Student: Which surface of the target does the binder cover?

Tutor: The target is a histidine kinase from Nitrososphaerota, possibly just one domain of it. The site lies toward the end of the chain: a helix, the loops flanking it, a strand and part of the following helix.

Student: Here is the target sequence: MTTAIVIDDVDTVDVFCEYLDLKNIQVLGRGHNGKSAVELYEKYRPDVVFLDLMMPEYDGFYGLENIRKVNPDSKVVIITADLRDDTAKRLSDLKPNRVFIKPYDIDKITQLLEKI

And here is the starting design, an 82-residue minibinder: SRKEINRKKAVKFLEEHIEEIAEIFNGGGGMEEFDPLYEVEDEEVYKILAQVLFKLFKGPREKKTKEEVLKDLIKYVDELLN

Structure prediction before any mutation:
């Protein structure tokens, strides 16, 4: 069973996690910022991290960068509504495994996990 | 120059995959569906490609010929490198 953590705001995390459960992806933890993302990654070492970018104080870039310091081979999938050019530049430097721009097809997310 | 070498590699990559890129674009898909991007090992070429593809897919989604998509992507490469 694939294991995951999901890092996003409270409302979107609940719905997304319910979908993952339906697809037999075990959500080990839920976080609300990039600092909690790193803490949960260290605790659970999940197979995949689902990480939003736009979070107050400790954003998703912080989370991605520091998770990769914990494990350079970590699997991090970014899911974001942030369309700024600066976002593209920062993501290109950190090289996440995939970037989904909201809105997305939830079935394609599970298909992606078979590839990464 | 290194910029010119990286530009040539990025443009060659786009030309080689333009049919798939345009098909995804015209089909309403996103950059996450374009697997060859995520297999690029050259970090400087990857950075160029990731940024220009992001710009393409976040922009207006009216259907385009593959020639129009390629022209836009090459324009974005040149804008990025200047």
């Amino acid at each position: 069973m694939t294991t995951a953590i999901v890092i996003d705001d409270v409302d979107t995390v609940d719905v997304f996690c319910e979908y993952l459960d339906l697809k037999n992806i075990q959500v080990l933890g839920r976080g609300h910022n990039g600092k909690s993302a790193v803490e949960l990654y260290e605790k659970y070492r999940p197979d995949v991290v689902f990480l939003d970018l736009m979070m107050p104080e400790y954003d998703g870039f912080y989370g991605l960068e520091n998770i990769r310091k914990v494990n350079p081979d970590s699997k991090v999938v970014i899911i974001t509504a942030d369309l700024r050019d600066d976002t593209a530049k920062r993501l290109s430097d950190l090289k996440p495994n995939r970037v989904f721009i909201k809105p997305y097809d939830i079935d394609k997310i599970t298909q992606l996990l078979e590839k990464i | 120059s290194r910029k010119e070498i990286n530009r040539k590699k990025a443009v060659k990559f786009l030309e080689e995959h333009i049919e798939e890129i345009a098909e995804i674009f015209n089909g309403g898909g996103g950059m996450e569906e374009f697997d060859p991007l995520y297999e690029v090992e050259d970090e400087e070429v990857y950075k160029i490609l990731a940024q220009v593809l992001f710009k393409l897919f976040k922009g207006p989604r009216e259907k385009k010929t593959k020639e129009e998509v390629l022209k836009d992507l090459i324009k974005y490469v040149d804008e990025l490198l200047n």

Tutor: Every structure and every change in binding we discuss is computed, with nothing measured. The starting design has no reliably predicted position on the target.

Student: Does mutating the binder with E32R and K58E undermine what it already has?

Tutor: Yes, predicted binding falls. The mutations reverse a charge in a loop and another in helix 3. Neither design settles convincingly on the target, so contacts cannot explain the drop, and we keep the start.

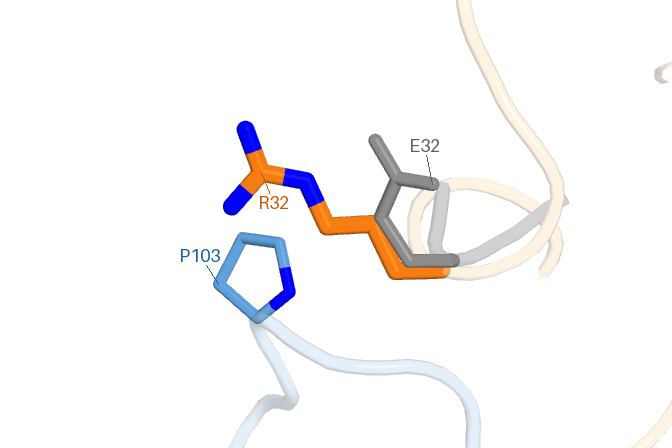
E32R near target Pro103, with the old binder laid onto the new pose; old side chains are gray, new ones orange and target residues blue. Dashes in these pictures mark polar contacts in a single prediction; the text counts only contacts that most of the models share.

Student: Real talk, is Y38W bad news for binding?

Tutor: No, the prediction is about neutral. One aromatic side chain replaces another in helix 2, and the binder's placement remains uncertain. The starting design stays.

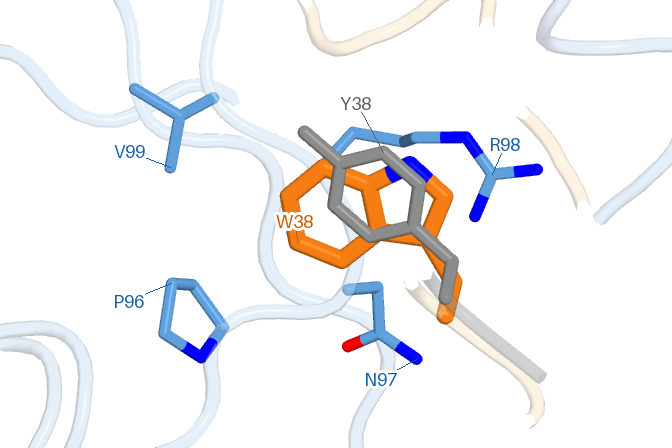
Y38W with target Pro96, Asn97, Arg98 and Val99.

Student: Is the variant with Y38T and Y46H worth pursuing?

Tutor: No, it is predicted to bind worse. Tyrosines in helices 2 and 3 give way to smaller polar residues. Without a trustworthy pose, I cannot say which mutation hurts or why.

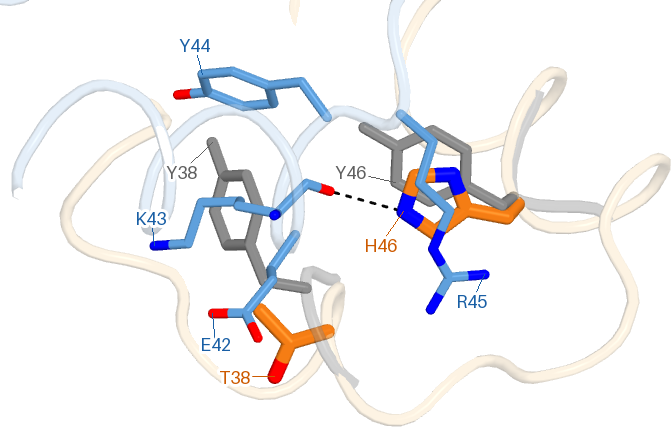
Y38T and Y46H with target Glu42, Lys43, Tyr44 and Arg45, the old binder laid onto the new pose.

Student: Would E33D with E43D count as affinity maturation?

Tutor: Yes, predicted affinity improves, and a credible pose appears. Binder Asp33, in a loop, lies against target Lys108 and forms a salt bridge with it. Binder Asp43, in helix 3, pairs with target Lys95. Aspartate keeps glutamate's charge on a shorter, less flexible arm, which may suit these lysines, though we cannot divide the credit. Both mutations carry forward into the best design so far.

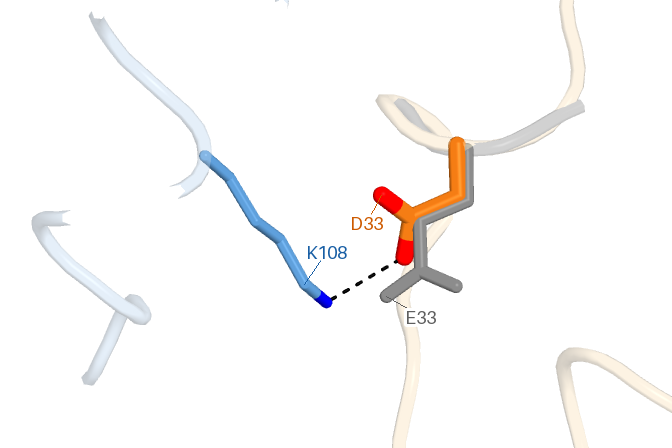
E33D with target Lys108.

Student: Hypothetically, would Q51R make this binder worse or better?

Tutor: Worse, by prediction. Binder Gln51, in helix 3, rests against target Ala88 and Lys89. With arginine, the pose becomes uncertain. A longer, positive side chain beside that lysine may be repelled where neutral glutamine fits.

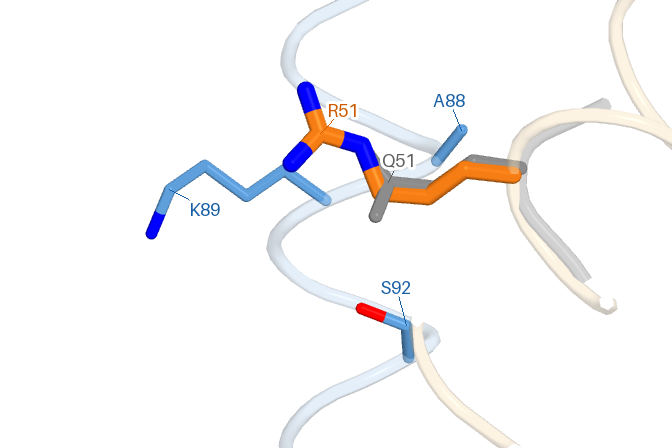
Q51R with target Ala88, Lys89 and Ser92.

Student: Can you tell me whether binding gets worse or better with Y46K?

Tutor: Much worse, according to the model. Binder Tyr46, also in helix 3, lies against target Ser92 and Lys95, and the lysine variant has no dependable pose. It probably suffers both from losing a broad ring and from bringing positive charge near the target's lysine.

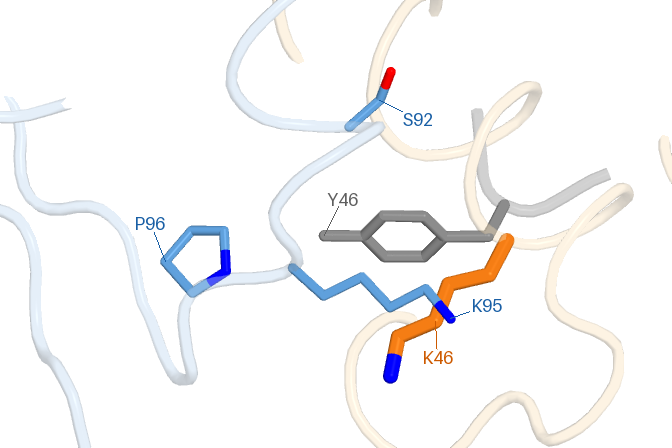
Y46K with target Ser92, Lys95 and Pro96.

Student: Do D35N and Y38L undermine what the best design so far does well?

Tutor: Yes, severely in the prediction. In helix 2, binder Asp35 forms salt bridges with target Arg98 and Lys115, while binder Tyr38 leans on target Asn97 and Arg98. The variant removes the charge and the ring together and cannot be placed with confidence. Either loss could matter.

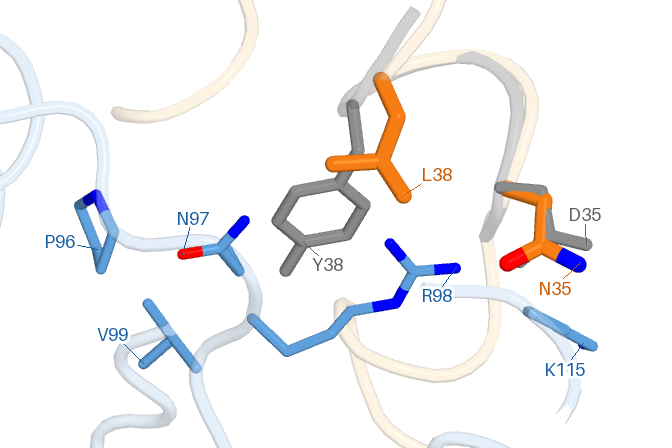
D35N and Y38L laid onto the earlier pose, with target Pro96, Asn97, Arg98, Val99 and Lys115.

Student: Is M31S bad news for binding?

Tutor: Yes, predicted binding suffers. Binder Met31 reaches from its loop to Val99 on the target's strand. Serine is short and polar, so it probably cannot cover that hydrophobic side chain, and the pose is no longer reliable.

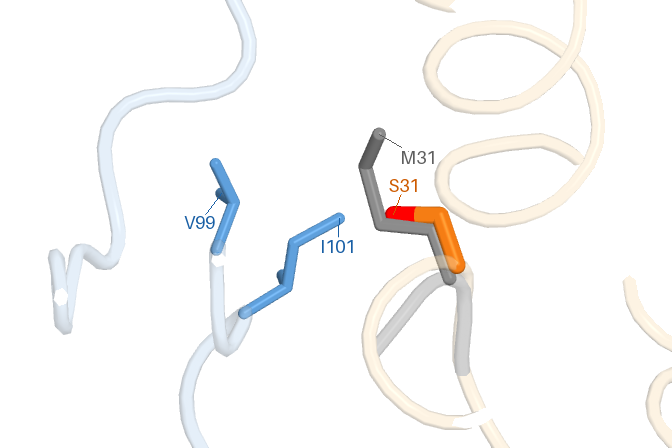
M31S laid onto the earlier pose, with target Val99 and Ile101.

Student: Is the F54Q variant worth pursuing?

Tutor: No, it is expected to bind far worse. Binder Phe54, in helix 3, nestles among target Leu83, Ala88 and Ile101, a nonpolar patch where loop, helix and strand meet. With glutamine, no clear binding mode emerges. Its amide needs hydrogen-bond partners that those side chains cannot offer, which likely makes it a poor substitute for the ring.

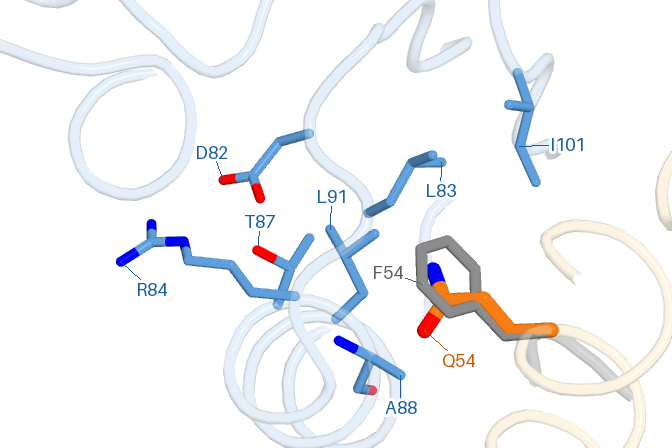
F54Q laid onto the earlier pose, with target residues including Leu83, Ala88, Leu91 and Ile101.

Student: Would V40D be an affinity-maturing mutation?

Tutor: No, it sharply erodes predicted affinity, and the pose becomes doubtful. Binder Val40 sits in a loop and only grazes target Lys95, so its contacts do not explain such a loss. Perhaps a hydrophobic residue here supports the binder's own shape.

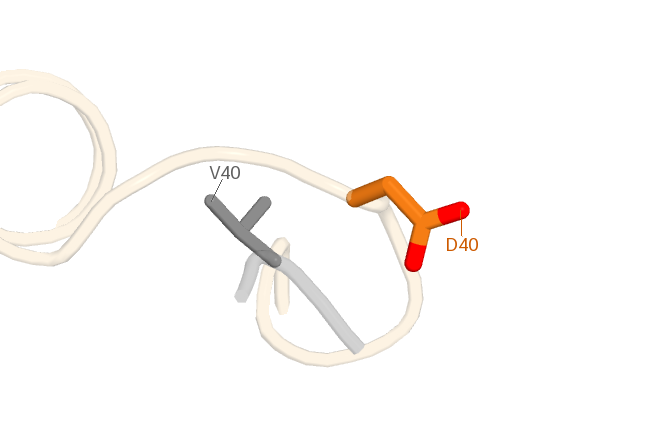
V40D laid onto the earlier pose, with no target residue close enough to draw.

Student: Would E32W together with D35S make the binder worse or better?

Tutor: Worse, the model says. Binder Glu32 has a backbone hydrogen bond with target Arg98, lies against Phe100 and forms a salt bridge with Lys108. Binder Asp35 pairs with target Arg98 and Lys115. The variant has no secure pose, plausibly because it takes acids away from a positive surface, but the two effects cannot be separated.

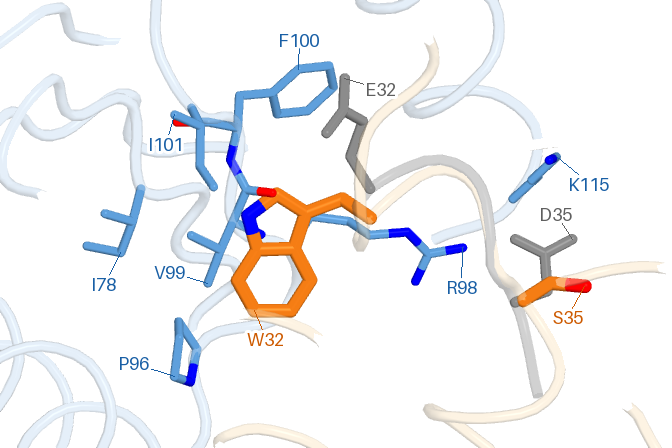
E32W and D35S laid onto the earlier pose, with target residues including Arg98, Val99, Phe100 and Lys115.

Student: Does binding get worse or better with D33N?

Tutor: Far worse, most likely, with the predicted pose turning uncertain. Asparagine is nearly the same shape as aspartate but cannot form the salt bridge to target Lys108, which suggests the charge matters. Charge may not be everything, since the starting design has glutamate here and no clear pose, although it also differs at position 43.

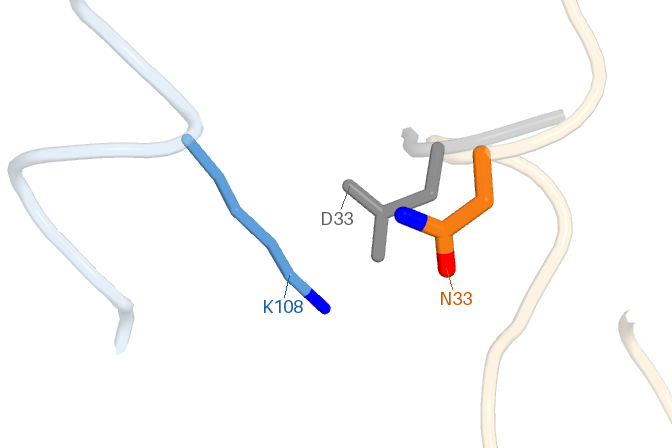
D33N with target Lys108.

Student: Does D35A undermine the best design so far?

Tutor: Yes, computed binding drops, and the placement becomes unreliable. This tests binder Asp35 alone. Alanine has no charge to offer target Arg98 and Lys115, so the lost salt bridges are the likely cause. That fits the earlier variants carrying asparagine or serine here.

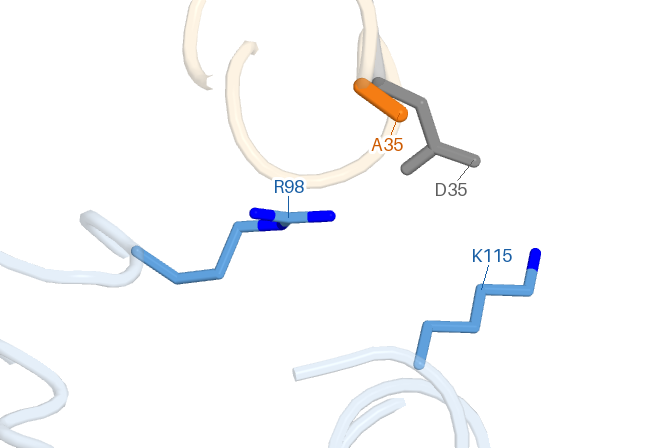
D35A with target Arg98 and Lys115.

Student: Real talk, is K47E bad news?

Tutor: Yes, predicted binding suffers badly. Binder Lys47, in helix 3, touches target Ser92 and Asp93 and forms a salt bridge with the aspartate. Glutamate presumably turns attraction into repulsion, and the model finds no convincing pose. Charge needs matching locally, even on a site rich in lysines.

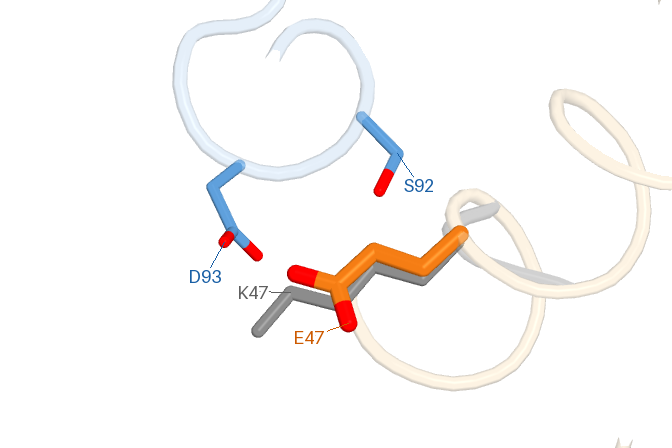
K47E laid onto the earlier pose, with target Ser92 and Asp93.

Student: Is the variant with Y38F and Y46F worth pursuing?

Tutor: No, its predicted binding is weaker and its pose unclear. Binder Tyr38 lies against target Asn97 and Arg98, and binder Tyr46 against target Ser92 and Lys95. Both rings survive and only the hydroxyls go. At least one hydroxyl may suit these polar surroundings, but the contacts do not reveal which.

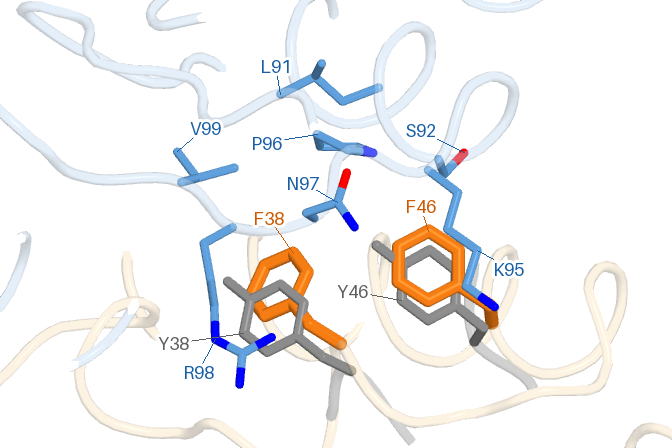
Y38F and Y46F with target residues including Ser92, Lys95, Asn97 and Arg98.

Student: Would V40I mature affinity?

Tutor: Yes, predicted affinity rises. Like valine, binder Ile40 merely brushes target Lys95, so contacts do not account for the gain. Given the result with aspartate, a slightly larger hydrophobic residue may steady the binder's loop, but that is a guess. V40I joins the best design so far.

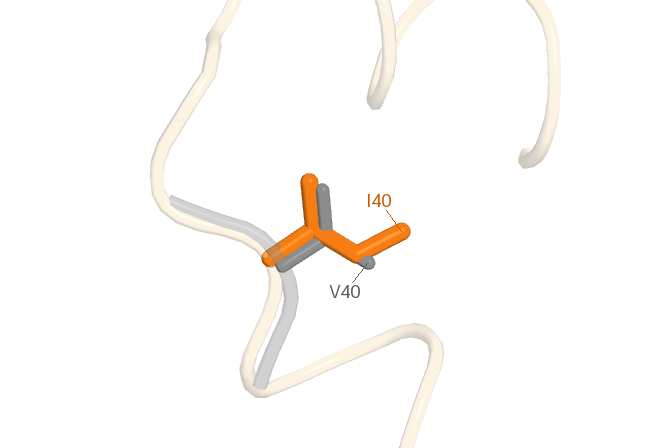
V40I, with no target residue close enough to draw.

Student: Hypothetically, would A50F make the binder worse or better?

Tutor: Much better, by prediction. Binder Ala50, in helix 3, hardly reaches target Ser92. Phenylalanine packs against Ala88, Leu91 and Ser92 on the target's helix, Pro96 in its loop and Val99 on its strand. The ring appears to fill a largely hydrophobic hollow that alanine leaves empty, one helical turn from binder Phe54. A50F carries forward too.

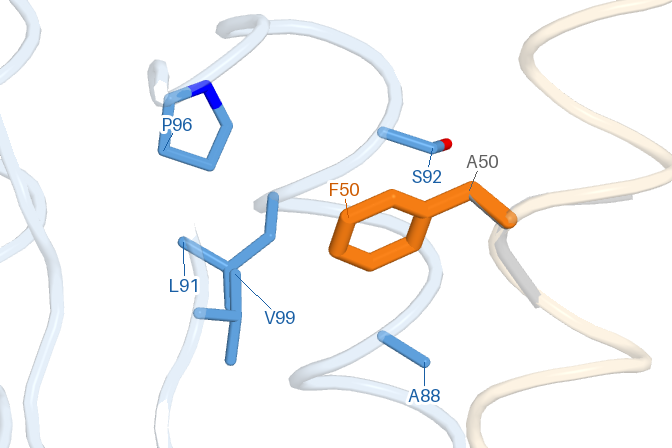
A50F with target Ala88, Leu91, Ser92, Pro96 and Val99.

Student: Can you tell me whether binding gets worse or better with D35E and Y38W?

Tutor: Most likely neither, as the prediction is about level. Binder Glu35 keeps the salt bridges to target Arg98 and Lys115. In the best design so far, binder Tyr38 lies against target Asn97 and Arg98 and also hydrogen-bonds to the backbone of Val99. Tryptophan keeps that packing but trades the hydrogen bond for packing against Val99. The mutations could each be neutral or could offset each other, and neither is kept.

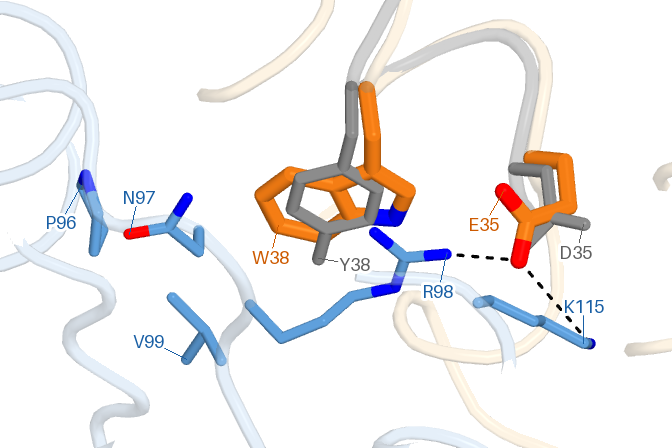
D35E and Y38W with target Pro96, Asn97, Arg98, Val99 and Lys115.

Student: Which design comes out best overall?

Tutor: The one carrying E33D, E43D, V40I and A50F. It is predicted to bind far better than the start, with a confidently modelled interface. Its sequence is: SRKEINRKKAVKFLEEHIEEIAEIFNGGGGMEDFDPLYEIEDDEVYKILFQVLFKLFKGPREKKTKEEVLKDLIKYVDELLN

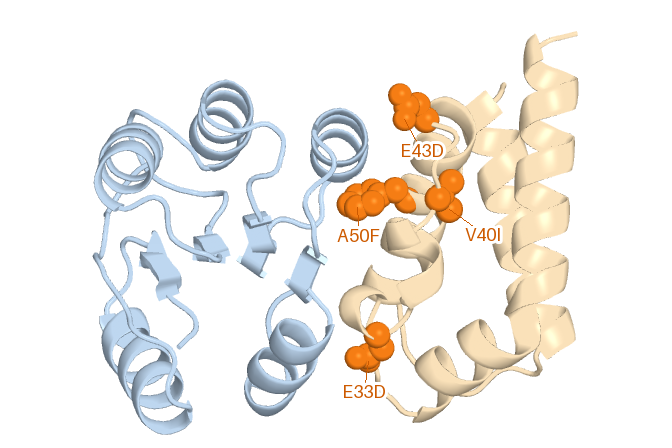
The whole final complex, with the target pale blue, the binder pale orange and side chains that differ from the start shown as orange spheres.

Student: So what does this target want from a binder?

Tutor: The predictions favor a hydrophobic center surrounded by matched charges. Binder Phe50 and Phe54 cover the nonpolar surface formed by target Leu83, Ala88, Leu91, Pro96, Val99 and Ile101, with binder Met31 also reaching Val99.

Around that center, they favor acids facing the target's positive residues: binder Glu32 and Asp33 at Lys108, Asp35 at Arg98 and Lys115, and Asp43 at Lys95. Lysines face the target's acids, with binder Lys47 at Asp93 and Lys58 at Asp85. Lys58 also hydrogen-bonds to the backbone of target Leu83, though it is never tested alone, and neither are positions 32 and 43.

On the binder, the predictions also favor tyrosines at 38 and 46, neutral glutamine at 51 and isoleucine at 40, while tolerating Trp38 together with Glu35. They argue against small or polar residues in the hydrophobic center, neutralizing the acids at 33 or 35, positive charge at 46 or 51, and negative charge at 40 or 47.